# Editing a nanobody against a peptidylprolyl isomerase

An arginine stands on a β-strand of this peptidylprolyl isomerase, in a site it shares with several phenylalanines and acidic loops. The binder edited against that site was a nanobody of 116 residues. All structures here were generated by computer, and the effects on binding were predicted from them, not measured.

Target: MNFSELVNDFLVVVTGTVYDQAVFRVVCDGYTAPINAGAFVDLVNRGFYNGMSIQRSDGFVVQTGDPEPENTEGVHGFKNSDGTLPLEVFAEGDKEPTYETTLEDDGRPLAQPKLPFSVYGTLAMARSEDNANDASTQFFFLLFDPELTTAGRNLMDGRFSTFGYVVEGNRLLSNVEVGDKIISAKVVSGIDNLVVPK

Starting nanobody: EVQLVESGGGQVETGGSLRLSCQASGSISDIRSFAWFRQRPGKEREFVATIALIDGKITYGSSVKGRFTISRDNAKSTVYLQMNSLKPEDTAVYYCYAAILAMYSWGQGTQVTVSS

Predicted complex (target, then binder):
Amino acid sequence: MNFSELVNDFLVVVTGTVYDQAVFRVVCDGYTAPINAGAFVDLVNRGFYNGMSIQRSDGFVVQTGDPEPENTEGVHGFKNSDGTLPLEVFAEGDKEPTYETTLEDDGRPLAQPKLPFSVYGTLAMARSEDNANDASTQFFFLLFDPELTTAGRNLMDGRFSTFGYVVEGNRLLSNVEVGDKIISAKVVSGIDNLVVPK
Amino acid sequence: EVQLVESGGGQVETGGSLRLSCQASGSISDIRSFAWFRQRPGKEREFVATIALIDGKITYGSSVKGRFTISRDNAKSTVYLQMNSLKPEDTAVYYCYAAILAMYSWGQGTQVTVSS
């Protein structure tokens, strides 16, 4: 796991109680996931996620990033014409990421991604079941026990744009509930090293 | 692939009740949670209720808490929304939502109209 690229801190407020707060430190890999990590960090740097609610917390993922009605500014930089991000998966042994197709649909169902869903707190962009290429601003944290290494975990690998991992605060992800709010998200270090594809 | 079909919408007077149903079919073993959302006239889609399948945890939106109840029937892969003490403000298209692993799918929606 590459921890050296981009560090972001998320301060999440749990509404309804005093001091129910958590800080999640996220490391994004802009070399392995340049488009999706770049888009995510740009959104963080612009304060896009501040004030947003958690949409899903079901013991499998925590998902957020669905913009409020008044927040029409989305992804900057490389994106599809409708504002979506392409699926981006970098397989072990490849020279560059695979775009717009899952590794399975590319004929490589057994290929191992460089950023696997192998640890509690893995980050990836959310998408619909119908369209692997409709990610935009929504993302999720995986809530797997880091010791799980089964075939079910392989069903996730190669199917989502993984771009980072929680490296601090991850034990508190299970305490996050639907309706909790992100107080702030900020880039802590590495912004000068961000590679934004053109 | 998961398909969601909502039913049970219609017209009801203020103070009345309706029960919405959402039946899931297809690759349903991967579903991790169900939710209901609604879109009121002139408004964006908003969260109503969710039920997690792993532990049964339920969460409600503040505007419906105490009046609406989400539940499910494991045997039929069906989720329900019991809506009591309905108000004109509850008039909306109600959508079923399924979380499938880390993916998601929407139903087509069912209209609920609450008359004065």
């Amino acid at each position: 796991m590459n921890f050296s690229e981009l560090v972001n801190d998320f301060l999440v407020v749990v509404t309804g109680t005093v001091y129910d707060q958590a800080v999640f430190r996220v490391v994004c890999d802009g070399y392995t996931a340049p488009i999706n990590a770049g888009a995510f960090v740009d959104l963080v740097n612009r304060g896009f996620y501040n004030g947003m609610s958690i949409q899903r917390s079901d013991g499998f993922v925590v998902q957020t990033g669905d913009p409020e009605p008044e927040n029409t500014e989305g992804v900057h930089g490389f994106k599809n014409s409708d504002g979506t991000l392409p699926l981006e998966v970098f397989a072990e042994g490849d020279k560059e990421p695979t775009y717009e197709t899952t590794l399975e649909d590319d004929g490589r169902p057994l290929a191992q991604p460089k950023l696997p869903f192998s640890v509690y707190g893995t980050l990836a962009m959310a998408r619909s079941e119908d369209n692997a290429n409709d990610a935009s601003t929504q993302f999720f944290f995986l809530l797997f026990d880091p010791e799980l290494t089964t075939a079910g975990r392989n069903l996730m690998d190669g199917r989502f744009s993984t771009f980072g991992y929680v490296v601090e605060g991850n034990r508190l992800l299970s305490n996050v509930e639907v309706g909790d709010k992100i107080i702030s998200a900020k880039v802590v270090s590495g912004i000068d090293n961000l590679v934004v594809p053109k | 692939e998961v398909q969601l079909v909502e039913s049970g919408g219609g017209q009801v007077e203020t103070g009345g009740s309706l029960r919405l149903s959402c039946q899931a079919s297809g690759s349903i073993s991967d579903i991790r949670s169900f939710a209901w959302f609604r879109q009121r006239p002139g408004k964006e889609r908003e969260f109503v209720a969710t039920i997690a399948l792993i532990d049964g945890k339920i969460t409600y939106g503040s505007s419906v808490k105490g009046r609406f109840t989400i539940s499910r029937d494991n045997a039929k892969s069906t989720v329900y929304l019991q809506m009591n003490s309905l108000k004109p403000e509850d008039t909306a298209v109600y959508y079923c939502y399924a979380a499938i692993l880390a993916m998601y799918s929407w139903g087509q929606g069912t209209q609920v109209t609450v008359s004065s």

Numbering runs sequentially along each chain, not by an antibody scheme. In the starting model, the binder's CDR3 lay across that arginine, R56, and the target's F60, F140, F160 and R127–E129 loop. CDR1 and CDR2 met the target's D58–F60. Each candidate was built from the incumbent, the best design so far, and compared with it.

## 1. I100V

With I100V in CDR3, predicted affinity declined from the incumbent's. Valine still rested against the target's E129, and the binder's S105 gained a hydrogen bond to that residue. Valine is one carbon shorter and may have covered the glutamate's stem less well.

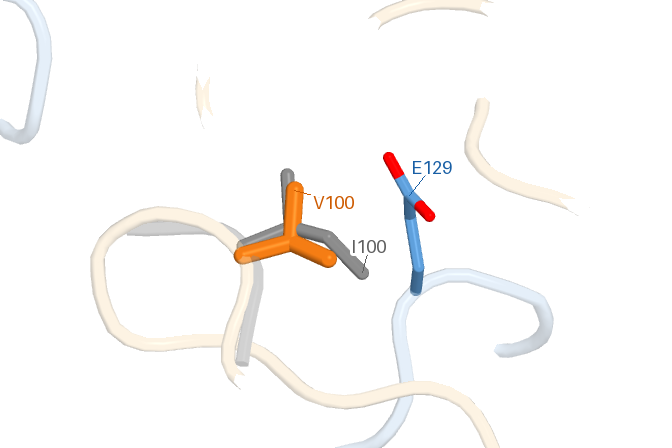
I100V beside the target's E129, with the old side chain gray, the new one orange and target residues blue. Dashes in these pictures mark polar contacts in a single prediction; a bond that most other predictions lack is treated as absent in the text.

## 2. I54R

The edit I54R modified CDR2, and expected affinity fell sharply. Isoleucine had lain against the target's G59 and F60. With a long, charged arginine there, the complex could not be modelled reliably, leaving no new contacts to explain the loss.

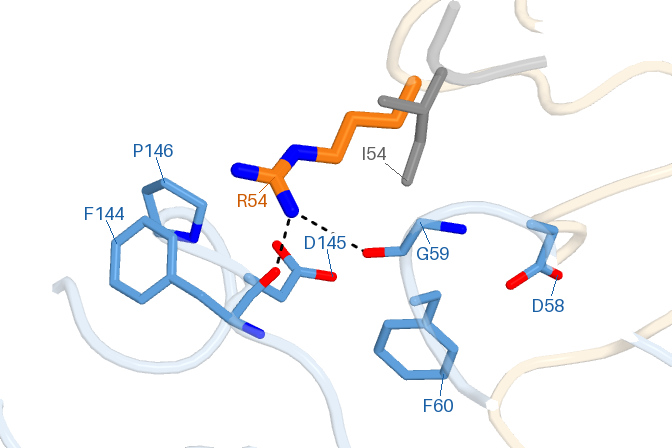
I54R with the target's D58, G59, F60 and F144–P146.

## 3. A102T

The A102T variant was predicted to bind far more weakly than the incumbent. This CDR3 alanine had nestled against the target's F140 and F160, and its replacement yielded no dependable structure. Threonine's branch and hydroxyl probably suited a snug aromatic pocket poorly.

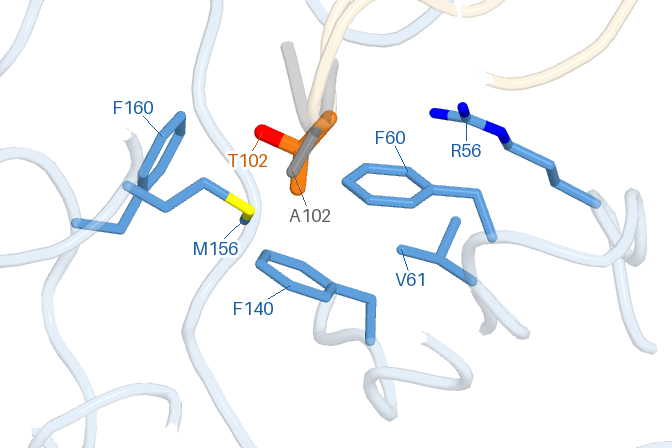
A102T among the target's R56, F60, V61, F140, M156 and F160.

## 4. M103E

For M103E, also in CDR3, the prediction was a steep decline. Methionine had stretched along the target's R127, E129 and F160, whereas the glutamate variant could not be placed with confidence. A charge was probably a poor substitute for a flexible, nonpolar chain beside that aromatic ring.

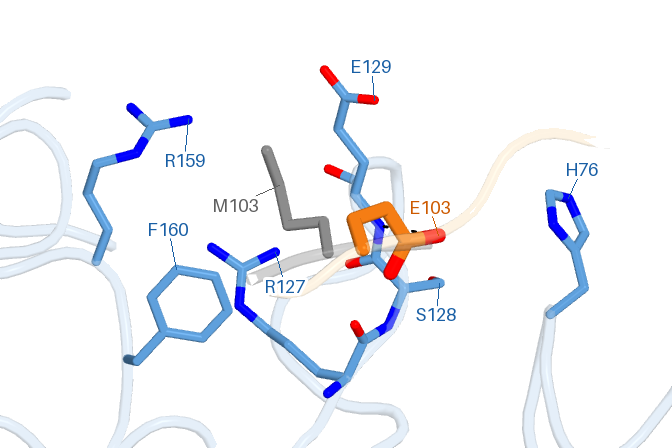
M103E with the target's R127–E129, R159 and F160.

## 5. A99G

When A99G removed a methyl group from CDR3, computed affinity rose greatly. Alanine had pressed against the target's R56, which glycine only grazed. Meanwhile the binder's Y97 came to lie against R56, and the backbone of M103 gained a hydrogen bond to it. The extra room or flexibility plausibly let the loop settle around the arginine, so giving up one contact allowed better ones. This candidate became the incumbent.

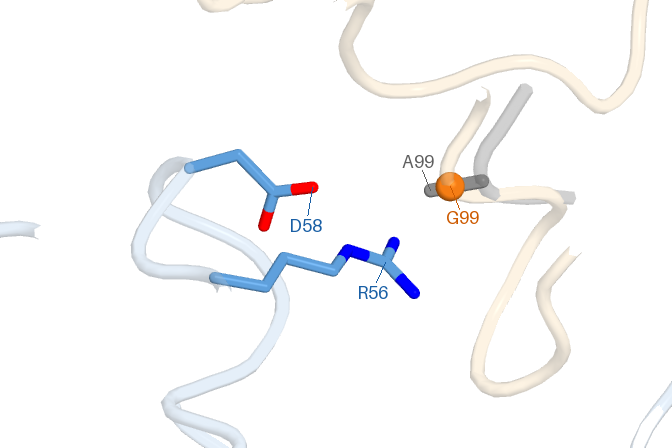
A99G near the target's R56 and D58.

## 6. S33W

The S33W variant, edited in CDR1, was a weaker predicted binder than the incumbent. Tryptophan spread over the target's Q55, R56 and D58 but lacked serine's hydrogen bond to D58. The binder's Y97 gained a hydrogen bond to the target's Q63, and Y104 a backbone one to R127. However, both new R56 contacts disappeared, as did a contact between the binder's E44 and the target's P69. The large ring seemingly disturbed the fit around the arginine.

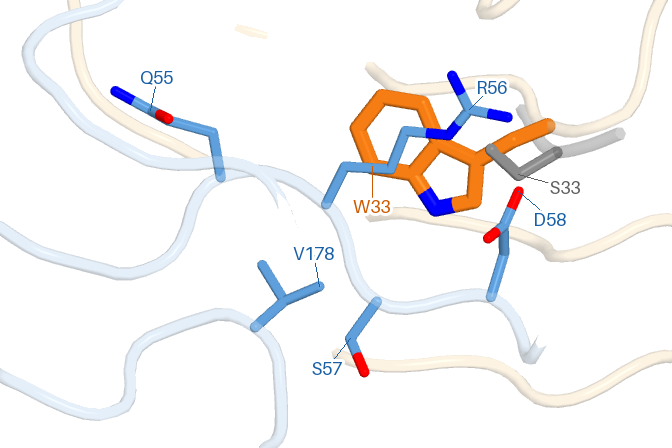
S33W with the target's Q55–D58 and V178.

## 7. G99Q and L101Y

Together, G99Q and L101Y brought a large drop in predicted affinity. Glycine had left room at the target's R56, while leucine had lain against F60 and hydrogen-bonded to R56 through its backbone. No trustworthy complex emerged with the larger residues. Crowding was a likely cause, but neither CDR3 edit could be blamed individually.

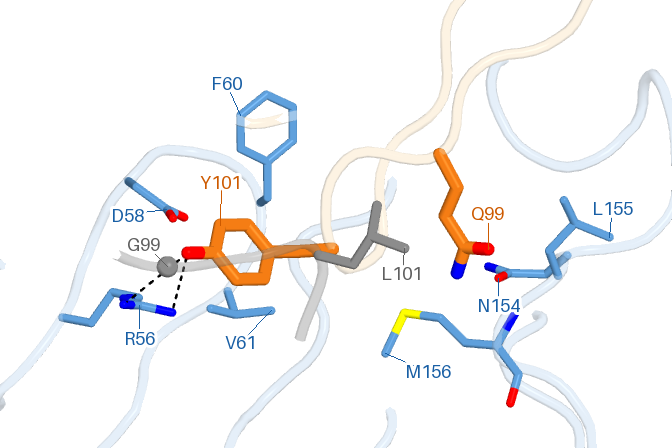
G99Q and L101Y with the target's R56, D58, F60, V61 and N154–M156.

## 8. M103R

M103R modified CDR3, and modelled affinity fell a long way. Arginine kept methionine's contacts with the target's R127, E129 and F160, retained the backbone hydrogen bond to R56 and added a salt bridge to E129. The binder's E44 lost touch with the target's P69. These contacts hardly explained so large a fall. Since both charges fared badly, the position probably preferred a neutral, hydrophobic chain, even with a salt bridge available.

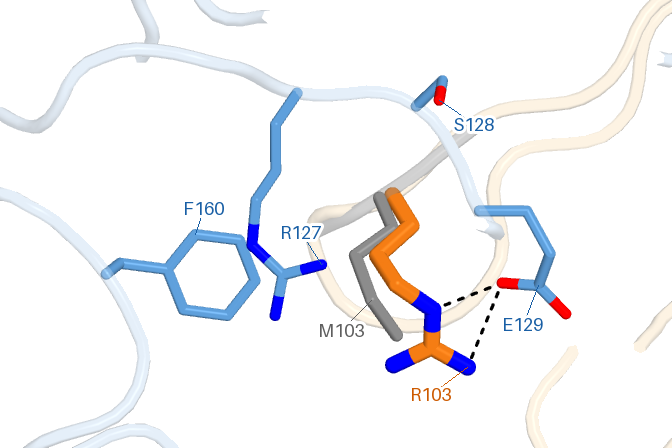
M103R beside the target's R127–E129 and F160.

## 9. R32M and I54R

The variant combining R32M in CDR1 with I54R in CDR2 was predicted to bind more strongly than the incumbent. Methionine kept the contact with the target's F60. At position 54, arginine traded isoleucine's packing against G59 and F60 for a hydrogen bond to the G59 backbone. The binder's E44 again left the target's P69.

I54R had done badly alone, so context mattered. Removing R32 may have relieved repulsion between nearby arginines, although G99 was also present this time. Neither edit could take sole credit, and both were carried into the new incumbent.

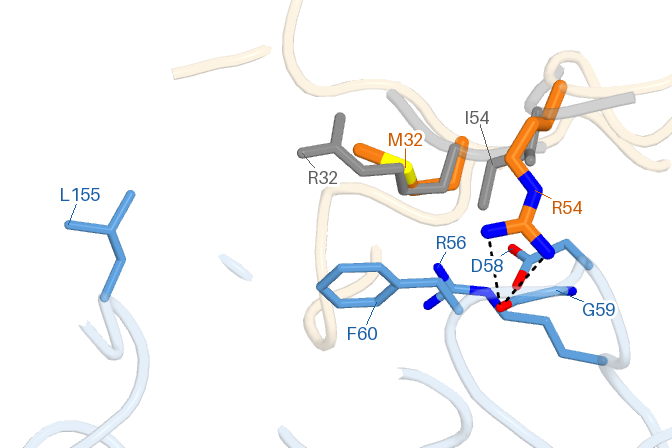
R32M and I54R with the target's R56, D58–F60 and L155.

## 10. I100V

Applied to the new incumbent, I100V produced a decline in expected affinity. Valine still touched the target's E129, while the binder's framework residue F37 lost contact with Q55. The same result in two backgrounds suggested that isoleucine's extra carbon was useful.

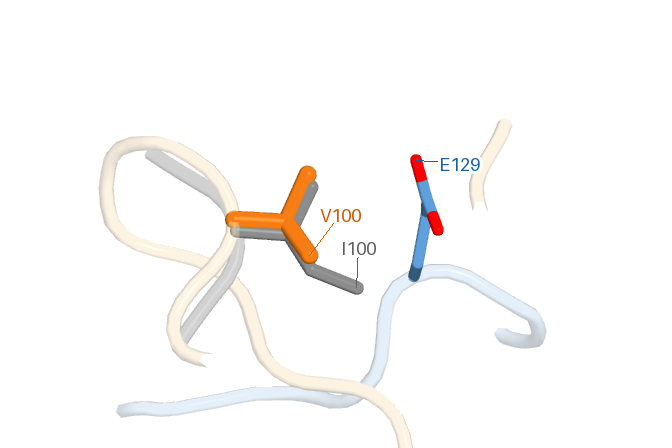
I100V next to the target's E129.

## 11. Y104S

With Y104S in CDR3, computed affinity dropped steeply. Tyrosine had covered the target's A126, R127 and S128 and made a backbone-to-backbone hydrogen bond with E129. Serine kept none of this and merely brushed Q63. The binder's F37 and T50 also lost their respective contacts with the target's Q55 and V178. The ring probably held the main chain in place, which would explain how a side-chain edit cost a backbone bond.

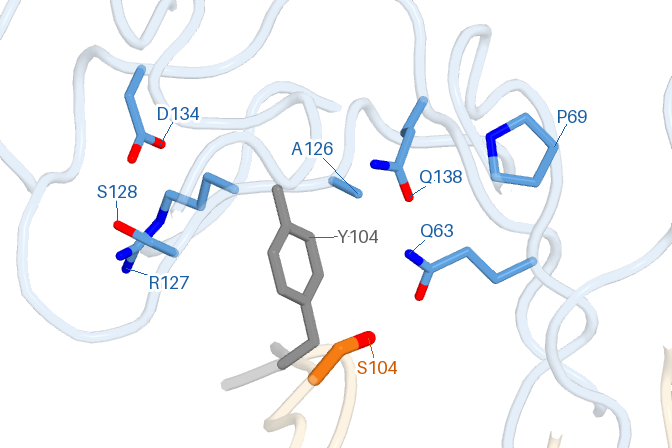
Y104S with the target's Q63, A126–S128, D134 and Q138.

## 12. L101M and A102L

The variant carrying L101M and A102L in CDR3 was a far weaker binder in the prediction. Methionine preserved leucine's contacts with the target's R56 and F60. At position 102, alanine had touched the target's F140, M156 and F160, and leucine reached F60 and F117 as well. Touching more residues need not mean fitting better. An overfilled pocket would agree with the A102T result, though L101M may have contributed.

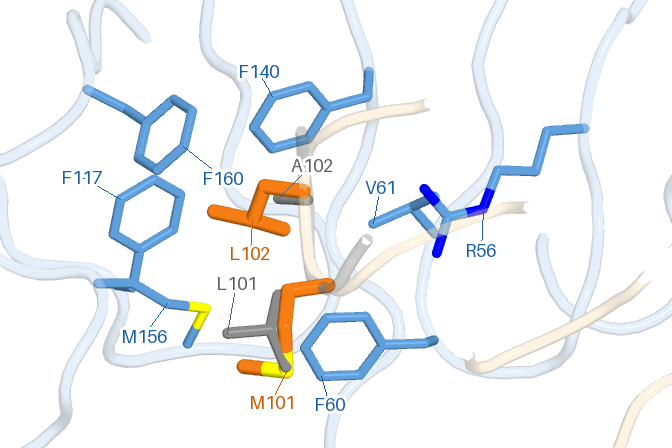
L101M and A102L among the target's R56, F60, F117, F140, M156 and F160.

## 13. S33K and R54E

For S33K in CDR1 with R54E in CDR2, the forecast was a severe decline in affinity. Serine had hydrogen-bonded to the target's D58, and arginine to the backbone of G59. The variant's placement was too uncertain to read contacts from. Lysine may have been too long, and glutamate may have been repelled by D58, but their effects could not be separated.

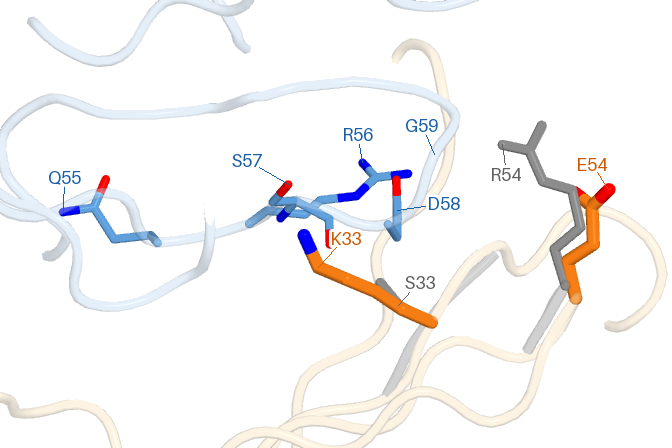
S33K and R54E, laid onto the incumbent's pose, with the target's Q55–G59.

## 14. Y97F

Y97F removed a hydroxyl at the base of CDR3, and predicted affinity fell. Phenylalanine lay against the target's R56 just as tyrosine had, so the contacts left the preference for the hydroxyl unexplained.

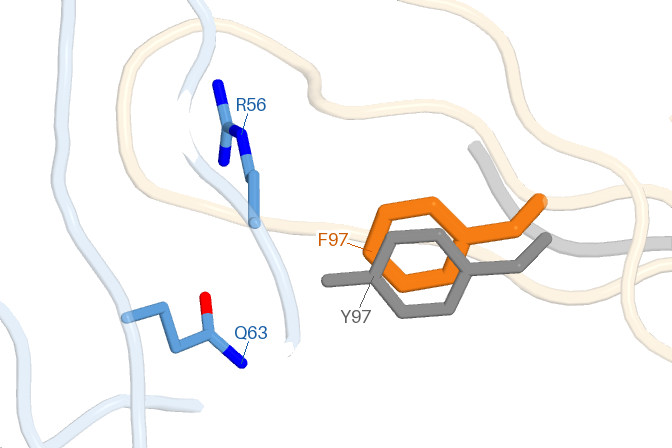
Y97F near the target's R56 and Q63.

## 15. G99K

The G99K variant was expected to bind much more weakly than the incumbent. Glycine had scarcely met the target's R56, and lysine gave no credible bound structure. It presumably filled the space CDR3 needed while bringing a positive charge near the arginine.

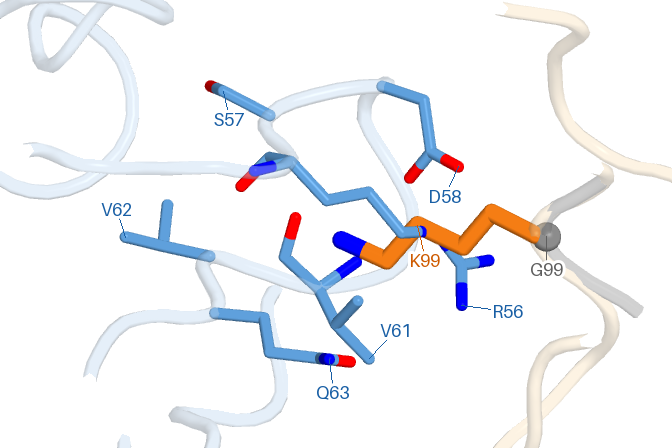
G99K, laid onto the incumbent's pose, with the target's R56–D58 and V61–Q63.

## What the predictions favored

Candidate 9 was the best overall, carrying R32M, I54R and A99G. Its predicted binding was far better than the starting nanobody's, and its interface was modelled with moderate confidence.

Final nanobody: EVQLVESGGGQVETGGSLRLSCQASGSISDIMSFAWFRQRPGKEREFVATIALRDGKITYGSSVKGRFTISRDNAKSTVYLQMNSLKPEDTAVYYCYAGILAMYSWGQGTQVTVSS

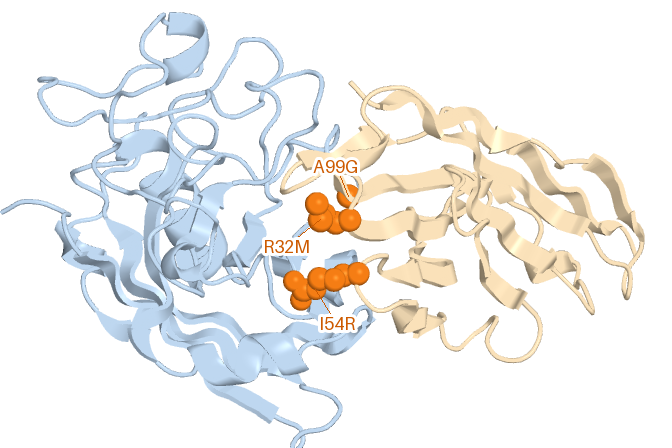
The final complex, with the target pale blue, the binder pale orange and side chains that differ from the start as orange spheres.

The predictions favored a CDR3 fitted closely around the target's R56, with glycine at binder position 99, tyrosine at 97, and backbone hydrogen bonds from L101 and M103. The aromatic pocket suited a small alanine at 102, flanked by those two hydrophobic residues. Along the target's A126–E129 loop, isoleucine was preferred at binder position 100 and a tyrosine ring at 104.

Beside the target's D58–F60, the models favored a small hydrogen-bonding serine at binder position 33, and M32 paired with R54. The binder's K57 salt bridge to E177 and framework contacts with Q55, E68 and V178 completed the interface, though those positions were never edited.

The changes to avoid, on these predictions, were added bulk at 33, 99 or 102, either charge at 103, trimming 97, 100 or 104, and installing R54 alone in the starting sequence.